# Side-chain changes in a minibinder against a DUF4351 domain-containing protein

The target was a DUF4351 domain-containing protein from Gammaproteobacteria.

Target sequence, possibly one domain of the protein: MNAMLRENMQLWYQTAEERGKAQGIAQTLLYFLTDKFGQVDDKTQALIYRLDENSLFECIKRLKGAHSVQDILGQV

Starting minibinder: SREERRRRLAERARRIVRRAYRRNGLPPYLGPAMDLFLHLIFEGGEPDPEAAVEFVLDLWSDMAPEEELARLRRALREAAREIFQ

Co-folded model of the target and the binder:
Amino acid sequence: MNAMLRENMQLWYQTAEERGKAQGIAQTLLYFLTDKFGQVDDKTQALIYRLDENSLFECIKRLKGAHSVQDILGQV
Amino acid sequence: SREERRRRLAERARRIVRRAYRRNGLPPYLGPAMDLFLHLIFEGGEPDPEAAVEFVLDLWSDMAPEEELARLRRALREAAREIFQ
Repeated sequence: MNAMLRENMQLWYQTAEERGKAQGIAQTLLYFLTDKFGQVDDKTQALIYRLDENSLFECIKRLKGAHSVQDILGQV
Repeated sequence: SREERRRRLAERARRIVRRAYRRNGLPPYLGPAMDLFLHLIFEGGEPDPEAAVEFVLDLWSDMAPEEELARLRRALREAAREIFQ
């Protein structure tokens, strides 16, 4: 299970690092949100891909204390 | 300037972490963990390297096998010592 996900993330992060880090970090945040809260609707996904690198990291920092996607994204 | 000095320190730190990643054989998909670590120590306001390492490891604990987590911890600790020696 985790090996297939790990391989997909490996491929994607390699490509994103060569083009820009924000896209790879956004996918990582989306994965963490999906893992913790279940599905993330298309509107929220689109928002995440528009965030800059600093905003994405601040969202990731909030994951451990968050009870909802709103707790993480309501401050961006 | 202060901002220029911070940028130079962060750039050096990034090189140090990338080197530690290579030394410890870390796969590219753990790159966001490196980027978060650097964010925590340079943009987080209070860079406690040991706390930053453990925060990153805790977030990735369900995503990577134990062997890779051990290598990640070792790499980030090696880098932290080199950055702040």

Every structure and binding outcome described here was predicted by computation, and none was measured.

## 1. Candidate L36Q

The change L36Q, in the binder's second helix, made predicted affinity much lower. The leucine had rested against target F57 and I60, whereas the glutamine candidate could not be placed reliably. A polar amide probably suited this hydrophobic patch poorly. The starting design was kept.

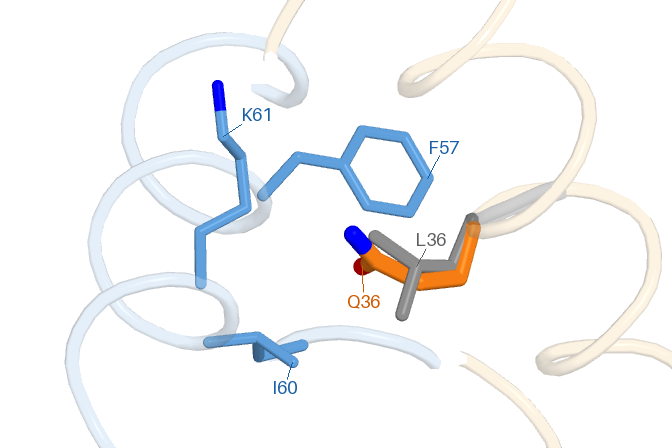
L36Q laid onto the earlier pose, with the old side chain in gray, the new one in orange and target F57, I60 and K61 in blue. Only one of the repeated predictions is pictured each time, with dashes for its possible hydrogen bonds; the text follows the consensus of the predictions, so the two can differ.

## 2. Candidate G31R

Predicted binding was essentially unchanged by G31R, also in helix 2. The glycine had no consistent partner, and the arginine formed a salt bridge with target E17. That pairing may only have repaid the cost of desolvating and ordering a long side chain. The change was not adopted.

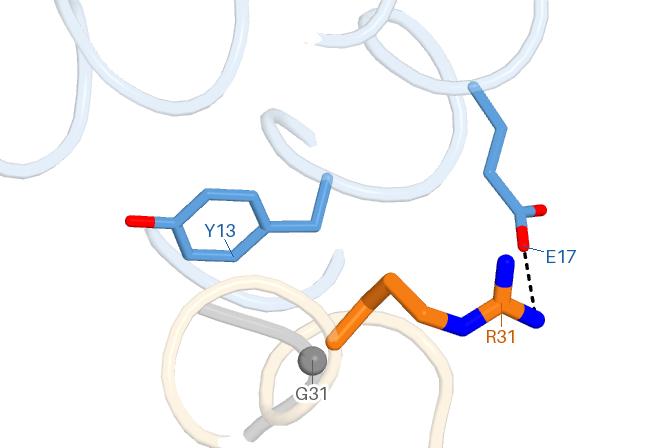
G31R with target Y13 and E17.

## 3. Candidate P32G

P32G, in helix 2, was predicted to weaken binding and was set aside. The proline had lain against target T28, and with glycine the model found no dependable arrangement. Losing the ring removed nonpolar surface and freed the backbone, either of which could have mattered.

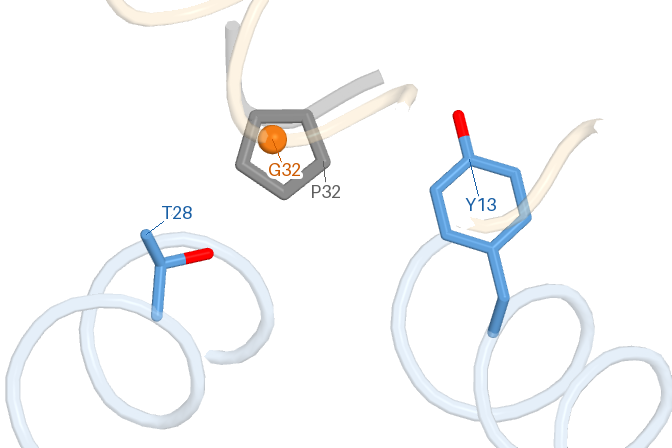
P32G with target Y13 and T28.

## 4. Candidate L59D

With L59D in helix 3, the candidate was far less likely to bind, by the model. The leucine had contacted target L63, while the aspartate left the binder's placement uncertain, plausibly because a charge is costly to bury beside a hydrophobic residue. The starting design remained the best design so far.

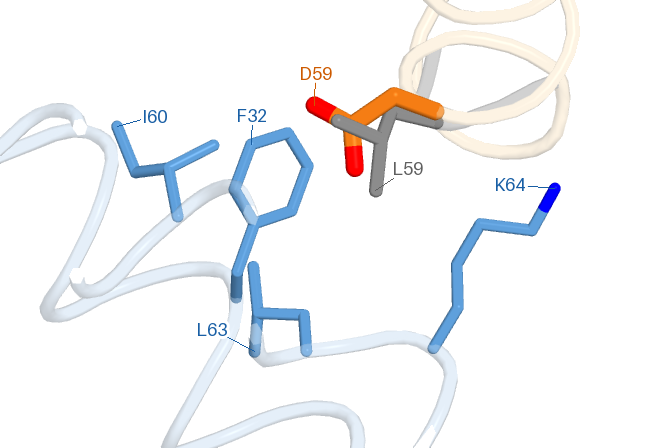
L59D laid onto the earlier pose, with target F32, I60, L63 and K64.

## 5. Candidate L59I

With L59I at the same position, predicted affinity was higher. Where leucine had met target L63, isoleucine met target F32. The side chain kept its size and hydrophobicity but branched closer to the backbone, which may have fitted this surface better. This candidate became the best design so far.

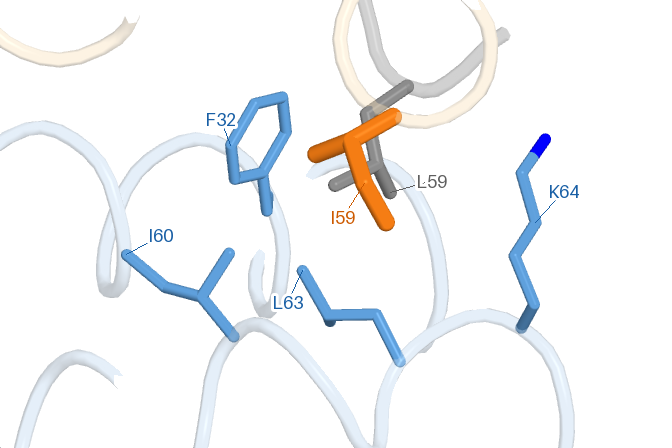
L59I with target F32, I60, L63 and K64.

## 6. Candidate R14M, W60F, M63L

Combining R14M in helix 1 with W60F and M63L in helix 3 reduced predicted binding. Binder R14 had sat near the similarly charged target K21, W60 against target T28 and F32, and M63 against target Y31 and F32. No reliable complex emerged afterwards. Poorer packing might have outweighed any relief from repulsion, but the effects could not be separated, and the set was dropped.

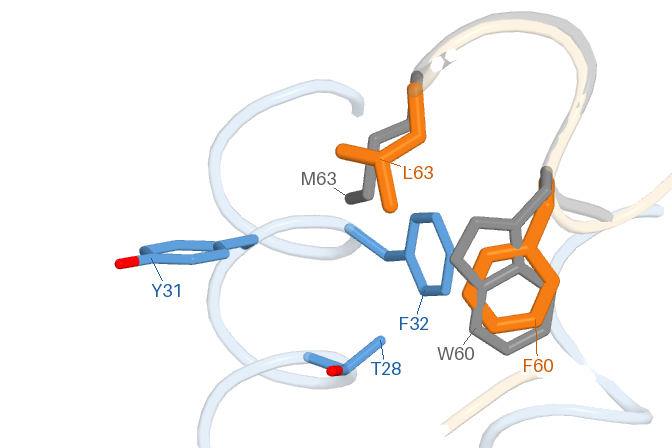
M63L and W60F laid onto the earlier pose, with target T28, Y31 and F32.

## 7. Candidate L36I, D58Y, D62R

Combining L36I in helix 2 with D58Y and D62R in helix 3 greatly improved predicted binding. Binder position 36 exchanged target F57 for I25 and I60. Binder D58 had held target K64 through packing, a salt bridge and a backbone hydrogen bond; the tyrosine lay against target F32 and K64 and hydrogen-bonded to target K36. Binder D62 had lacked a regular partner, whereas the arginine ran along target F32, D35 and K36 and formed a salt bridge with that aspartate.

The binder also shifted. Its Y29 reached target Y13, its P32 moved from target T28 to Y13 and G24, and its W60 and M63 left target F32. Aromatic packing, complementary charge and a better fit at position 36 could all have contributed, and this comparison did not distinguish them. All three changes joined L59I in the best design so far.

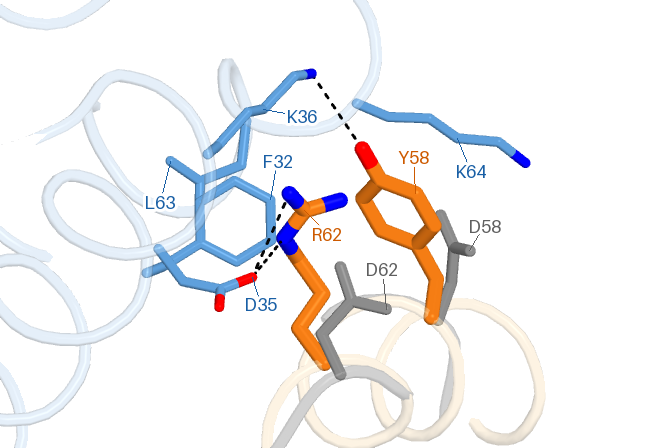
D58Y and D62R, with the old binder laid onto the new pose beside target F32, D35, K36, L63 and K64.

## 8. Candidate W60F

The candidate carrying W60F in helix 3 was predicted to bind more tightly. Tryptophan had touched target Y13 and T28, and phenylalanine retained only T28. Binder Y29 also parted from target Y13, and binder M63 from target M9. These losses did not explain the gain, although a smaller ring may have been easier to accommodate. The change was carried forward, having fared differently here than alongside R14M and M63L in an earlier background.

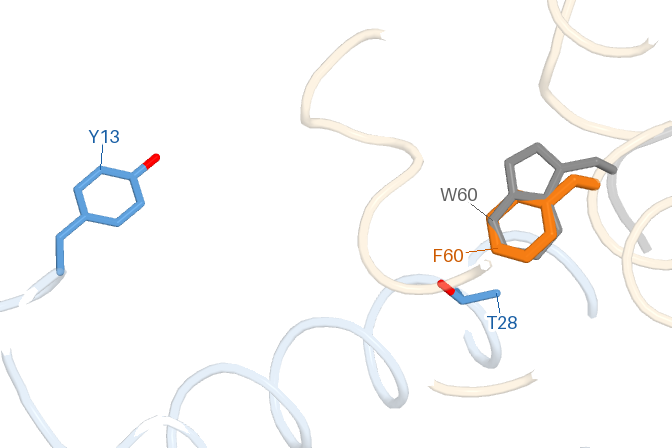
W60F with target Y13 and T28.

## 9. Candidate E43K

E43K, a charge reversal in helix 2, was predicted to weaken binding sharply. Neither residue had a lasting contact with the target. Elsewhere, binder R62 lost its packing against target F32 and K36, while binder P28 reached target Y13. The effect appeared indirect, perhaps reflecting added positive charge near a lysine-rich site. Glutamate was retained.

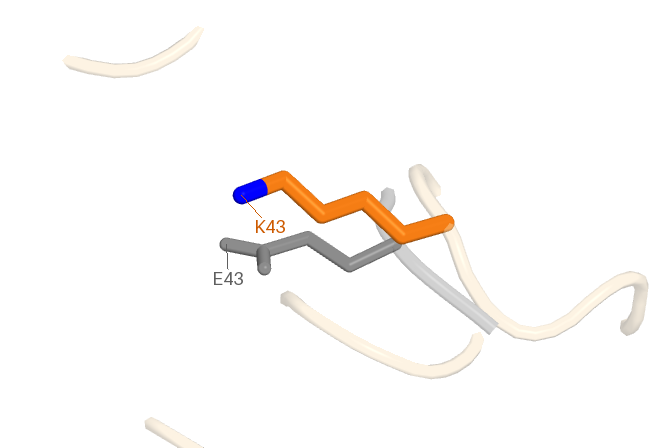
E43K, with no target residue near enough to be drawn.

## 10. Candidate L69I

Predicted affinity stayed about the same after L69I in helix 4. Neither side chain engaged the target consistently, so this conservative exchange probably had little influence on the interface. It was not carried forward.

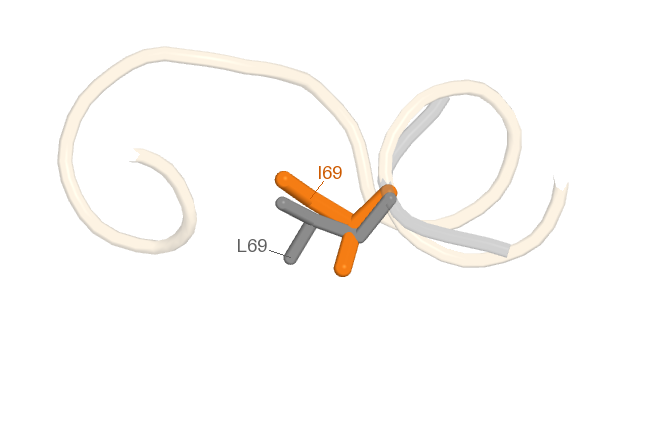
L69I, with no target residue close enough to be shown.

## 11. Candidate I36L, L40Y, F55M

Together, I36L and L40Y in helix 2 and F55M in helix 3 made binding much less likely, by the model. Binder I36 had contacted target I60, L40 had contacted target K61, and F55 had spanned target I60, K61 and K64. The new candidate had no trustworthy placement. Reshaping these side chains probably disrupted a shared packing surface, though no single change could be blamed. None was kept.

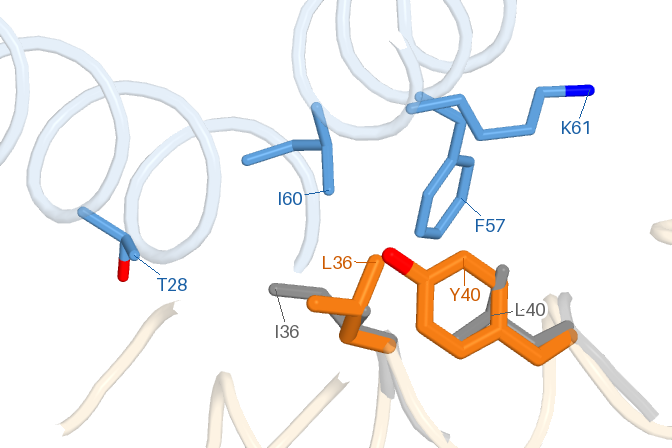
I36L and L40Y laid onto the earlier pose, with target T28, F57, I60 and K61.

## 12. Candidate G44W

The loop change G44W gave a far lower predicted affinity and was discarded. Glycine had only grazed target K61, and tryptophan packed against it. Binder I36 gained target I25, and binder M63 gained target T28 and F32. However, binder L40 lost target K61, and R62 lost its packing with target F32 and K36. The bulky ring may have displaced more useful interactions or strained a loop that needed glycine's flexibility.

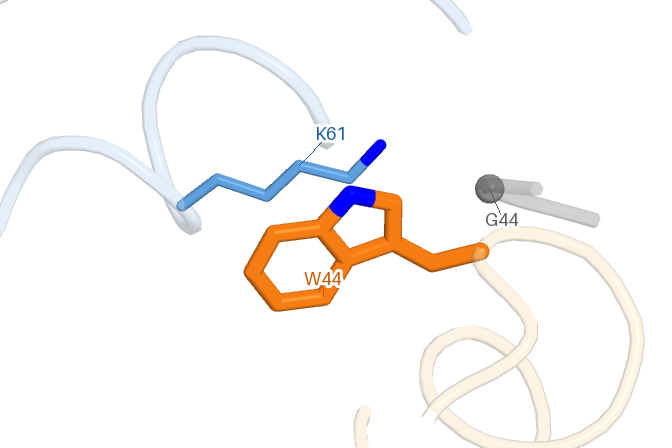
G44W with target K61.

## 13. Candidate I36L

On its own, I36L strongly reduced predicted binding. Isoleucine had sat against target I60, whereas leucine met target T28, Y31 and F32 in a different binding arrangement. Because this reversed just one change from candidate 7, it indicated that isoleucine mattered in the current background, presumably through its shape. Isoleucine stayed.

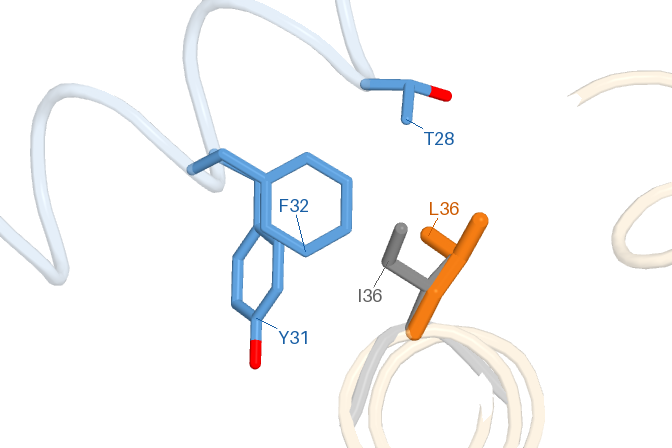
I36L, with the old binder laid onto the new pose beside target T28, Y31 and F32.

## 14. Candidate I36V

The I36V candidate was predicted to bind much more weakly and was not retained. The model no longer settled on a convincing complex. Valine shares isoleucine's branching but is a carbon shorter, so it may have fallen short of target I60.

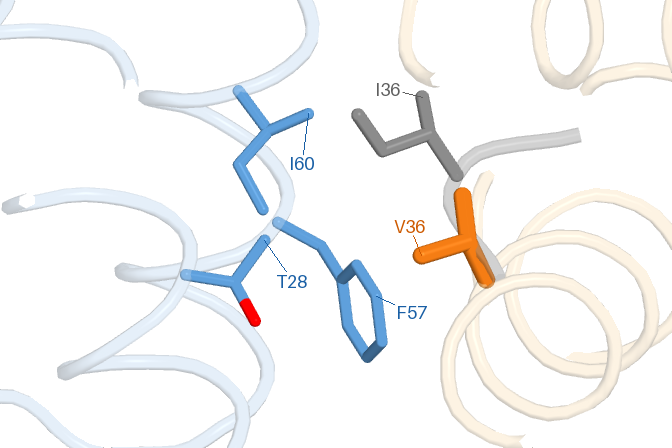
I36V with target T28, F57 and I60.

## 15. Candidate I36M

For I36M, predicted affinity was far lower. The defined contact with target I60 gave way to an uncertain placement. Methionine offered length but was unbranched and flexible. Taken with leucine and valine, this suggested that the position needed both the reach and the branching of isoleucine, which was kept.

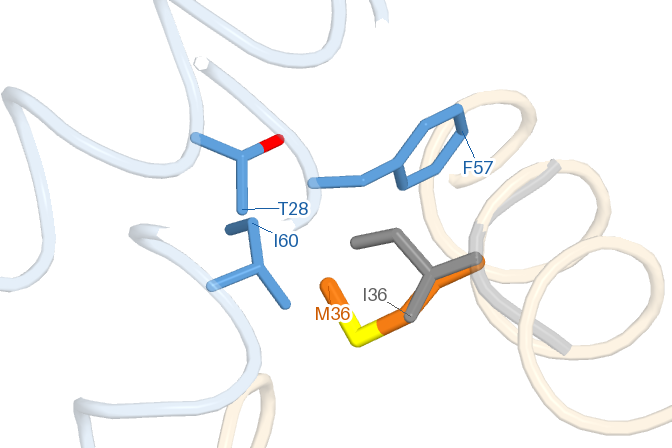
I36M laid onto the earlier pose, with target T28, F57 and I60.

## 16. Candidate Y58I

Y58I, in helix 3, was predicted to weaken binding greatly. Tyrosine had lain against target F32 and K64, but isoleucine only brushed F32, and binder R62 lost contact with target K36. The long, flat ring apparently covered a gap that the shorter side chain could not. Tyrosine was retained.

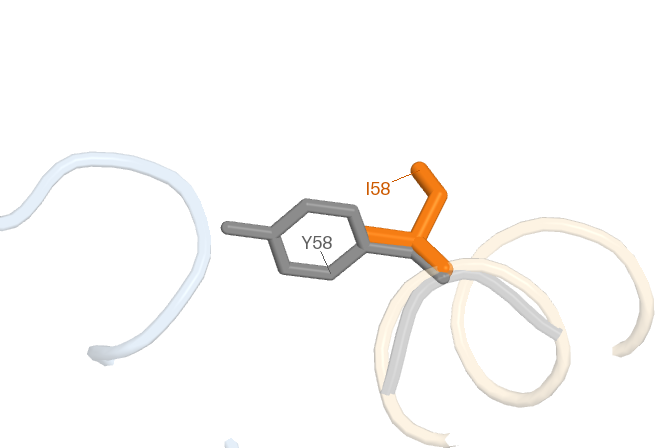
Y58I, with the old binder laid onto the new pose and no target residue near enough to be drawn.

## 17. Candidate D35N

After D35N in the binder's second helix, predicted binding was much reduced. The aspartate had rested against target K21, while the asparagine candidate could not be positioned with confidence. As the two side chains are similar in size, the negative charge near that lysine was probably important, although no salt bridge had been modelled. The change was dropped.

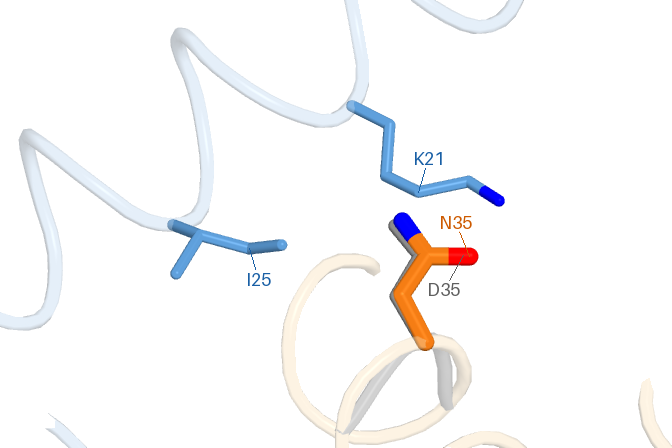
Binder D35N laid onto the earlier pose, with target K21 and I25.

## 18. Candidate D35G

D35G left the design far less likely to bind, by the model, and was rejected. The side chain that had met target K21 was gone, and no dependable complex was found. This again fitted a need for negative charge, although glycine might also have destabilized the helix.

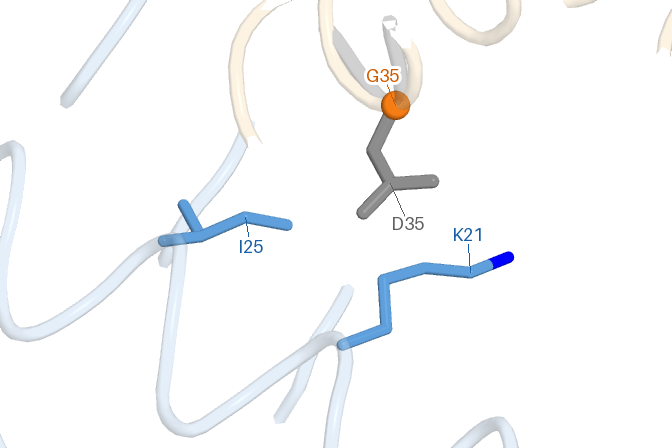
Binder D35G laid onto the earlier pose, with target K21 and I25.

## 19. Candidate R62E

The charge reversal R62E, in helix 3, lowered predicted affinity. Arginine had packed along target F32, D35 and K36, with a salt bridge to the aspartate. Glutamate touched only target D35, bringing two negative charges together. Binder L40 also lost target K61, while binder I36 and M63 gained target I25 and F32, respectively. Replacing attraction with repulsion was a likely cause, and arginine was kept.

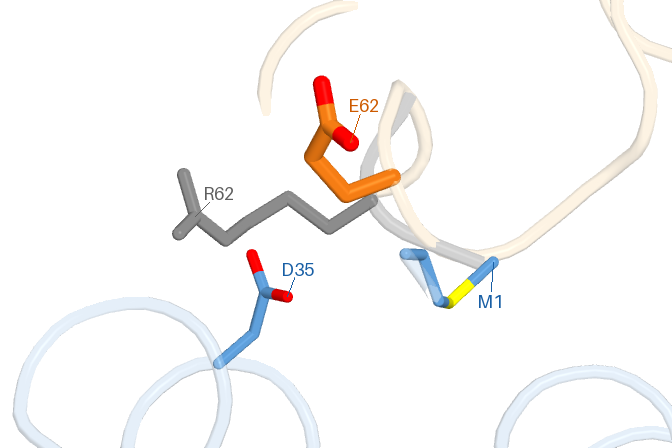
R62E, with the old binder laid onto the new pose beside target M1 and D35.

## The final design and what the predictions favored

Candidate 8 was the best overall. It carried L36I, D58Y, L59I, W60F and D62R, had a confidently modelled interface, and was predicted to bind far more tightly than the starting design.

Final sequence: SREERRRRLAERARRIVRRAYRRNGLPPYLGPAMDIFLHLIFEGGEPDPEAAVEFVLYIFSRMAPEEELARLRRALREAAREIFQ

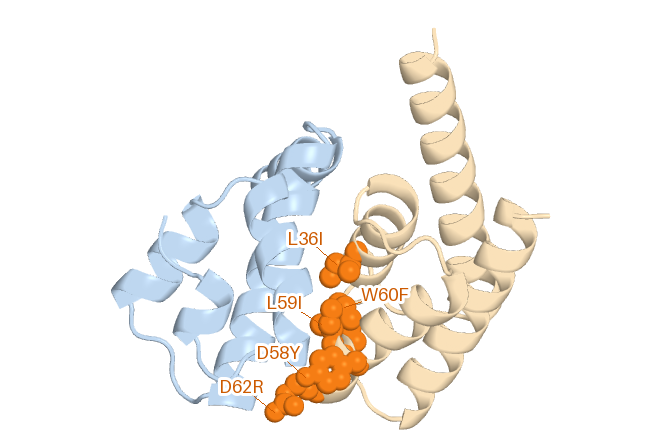
The final complex, with the target in pale blue, the binder in pale orange and side chains that differ from the start as orange spheres.

Binder helices 2 and 3 carried most of the interface. In helix 2, the predictions favored isoleucine at position 36 against target I60 and aspartate at 35 beside target K21. Proline at 32, which ended against target G24, was preferred to glycine. In helix 3, they favored tyrosine at 58 across target F32 and K64, isoleucine at 59, finally against target L63, phenylalanine at 60 on target T28, and arginine at 62 opposite target D35.

Other binder residues completed the surface but were never varied alone. R14 and R18 formed salt bridges with target E17, H39 met target F57, L40 met target K61, F55 covered target I60, K61 and K64, and M63 met target Y31.

The predictions argued against polar side chains at binder positions 36 and 59, and against even close hydrophobic relatives of isoleucine at 36. They also disfavored removing the charge at 35, replacing the ring at 58 with a short branched side chain, and placing an acid at 62. Outside the main contacts, lysine at 43 and tryptophan at 44 were both predicted to weaken binding greatly, so a position with little or no target contact was not necessarily free to vary.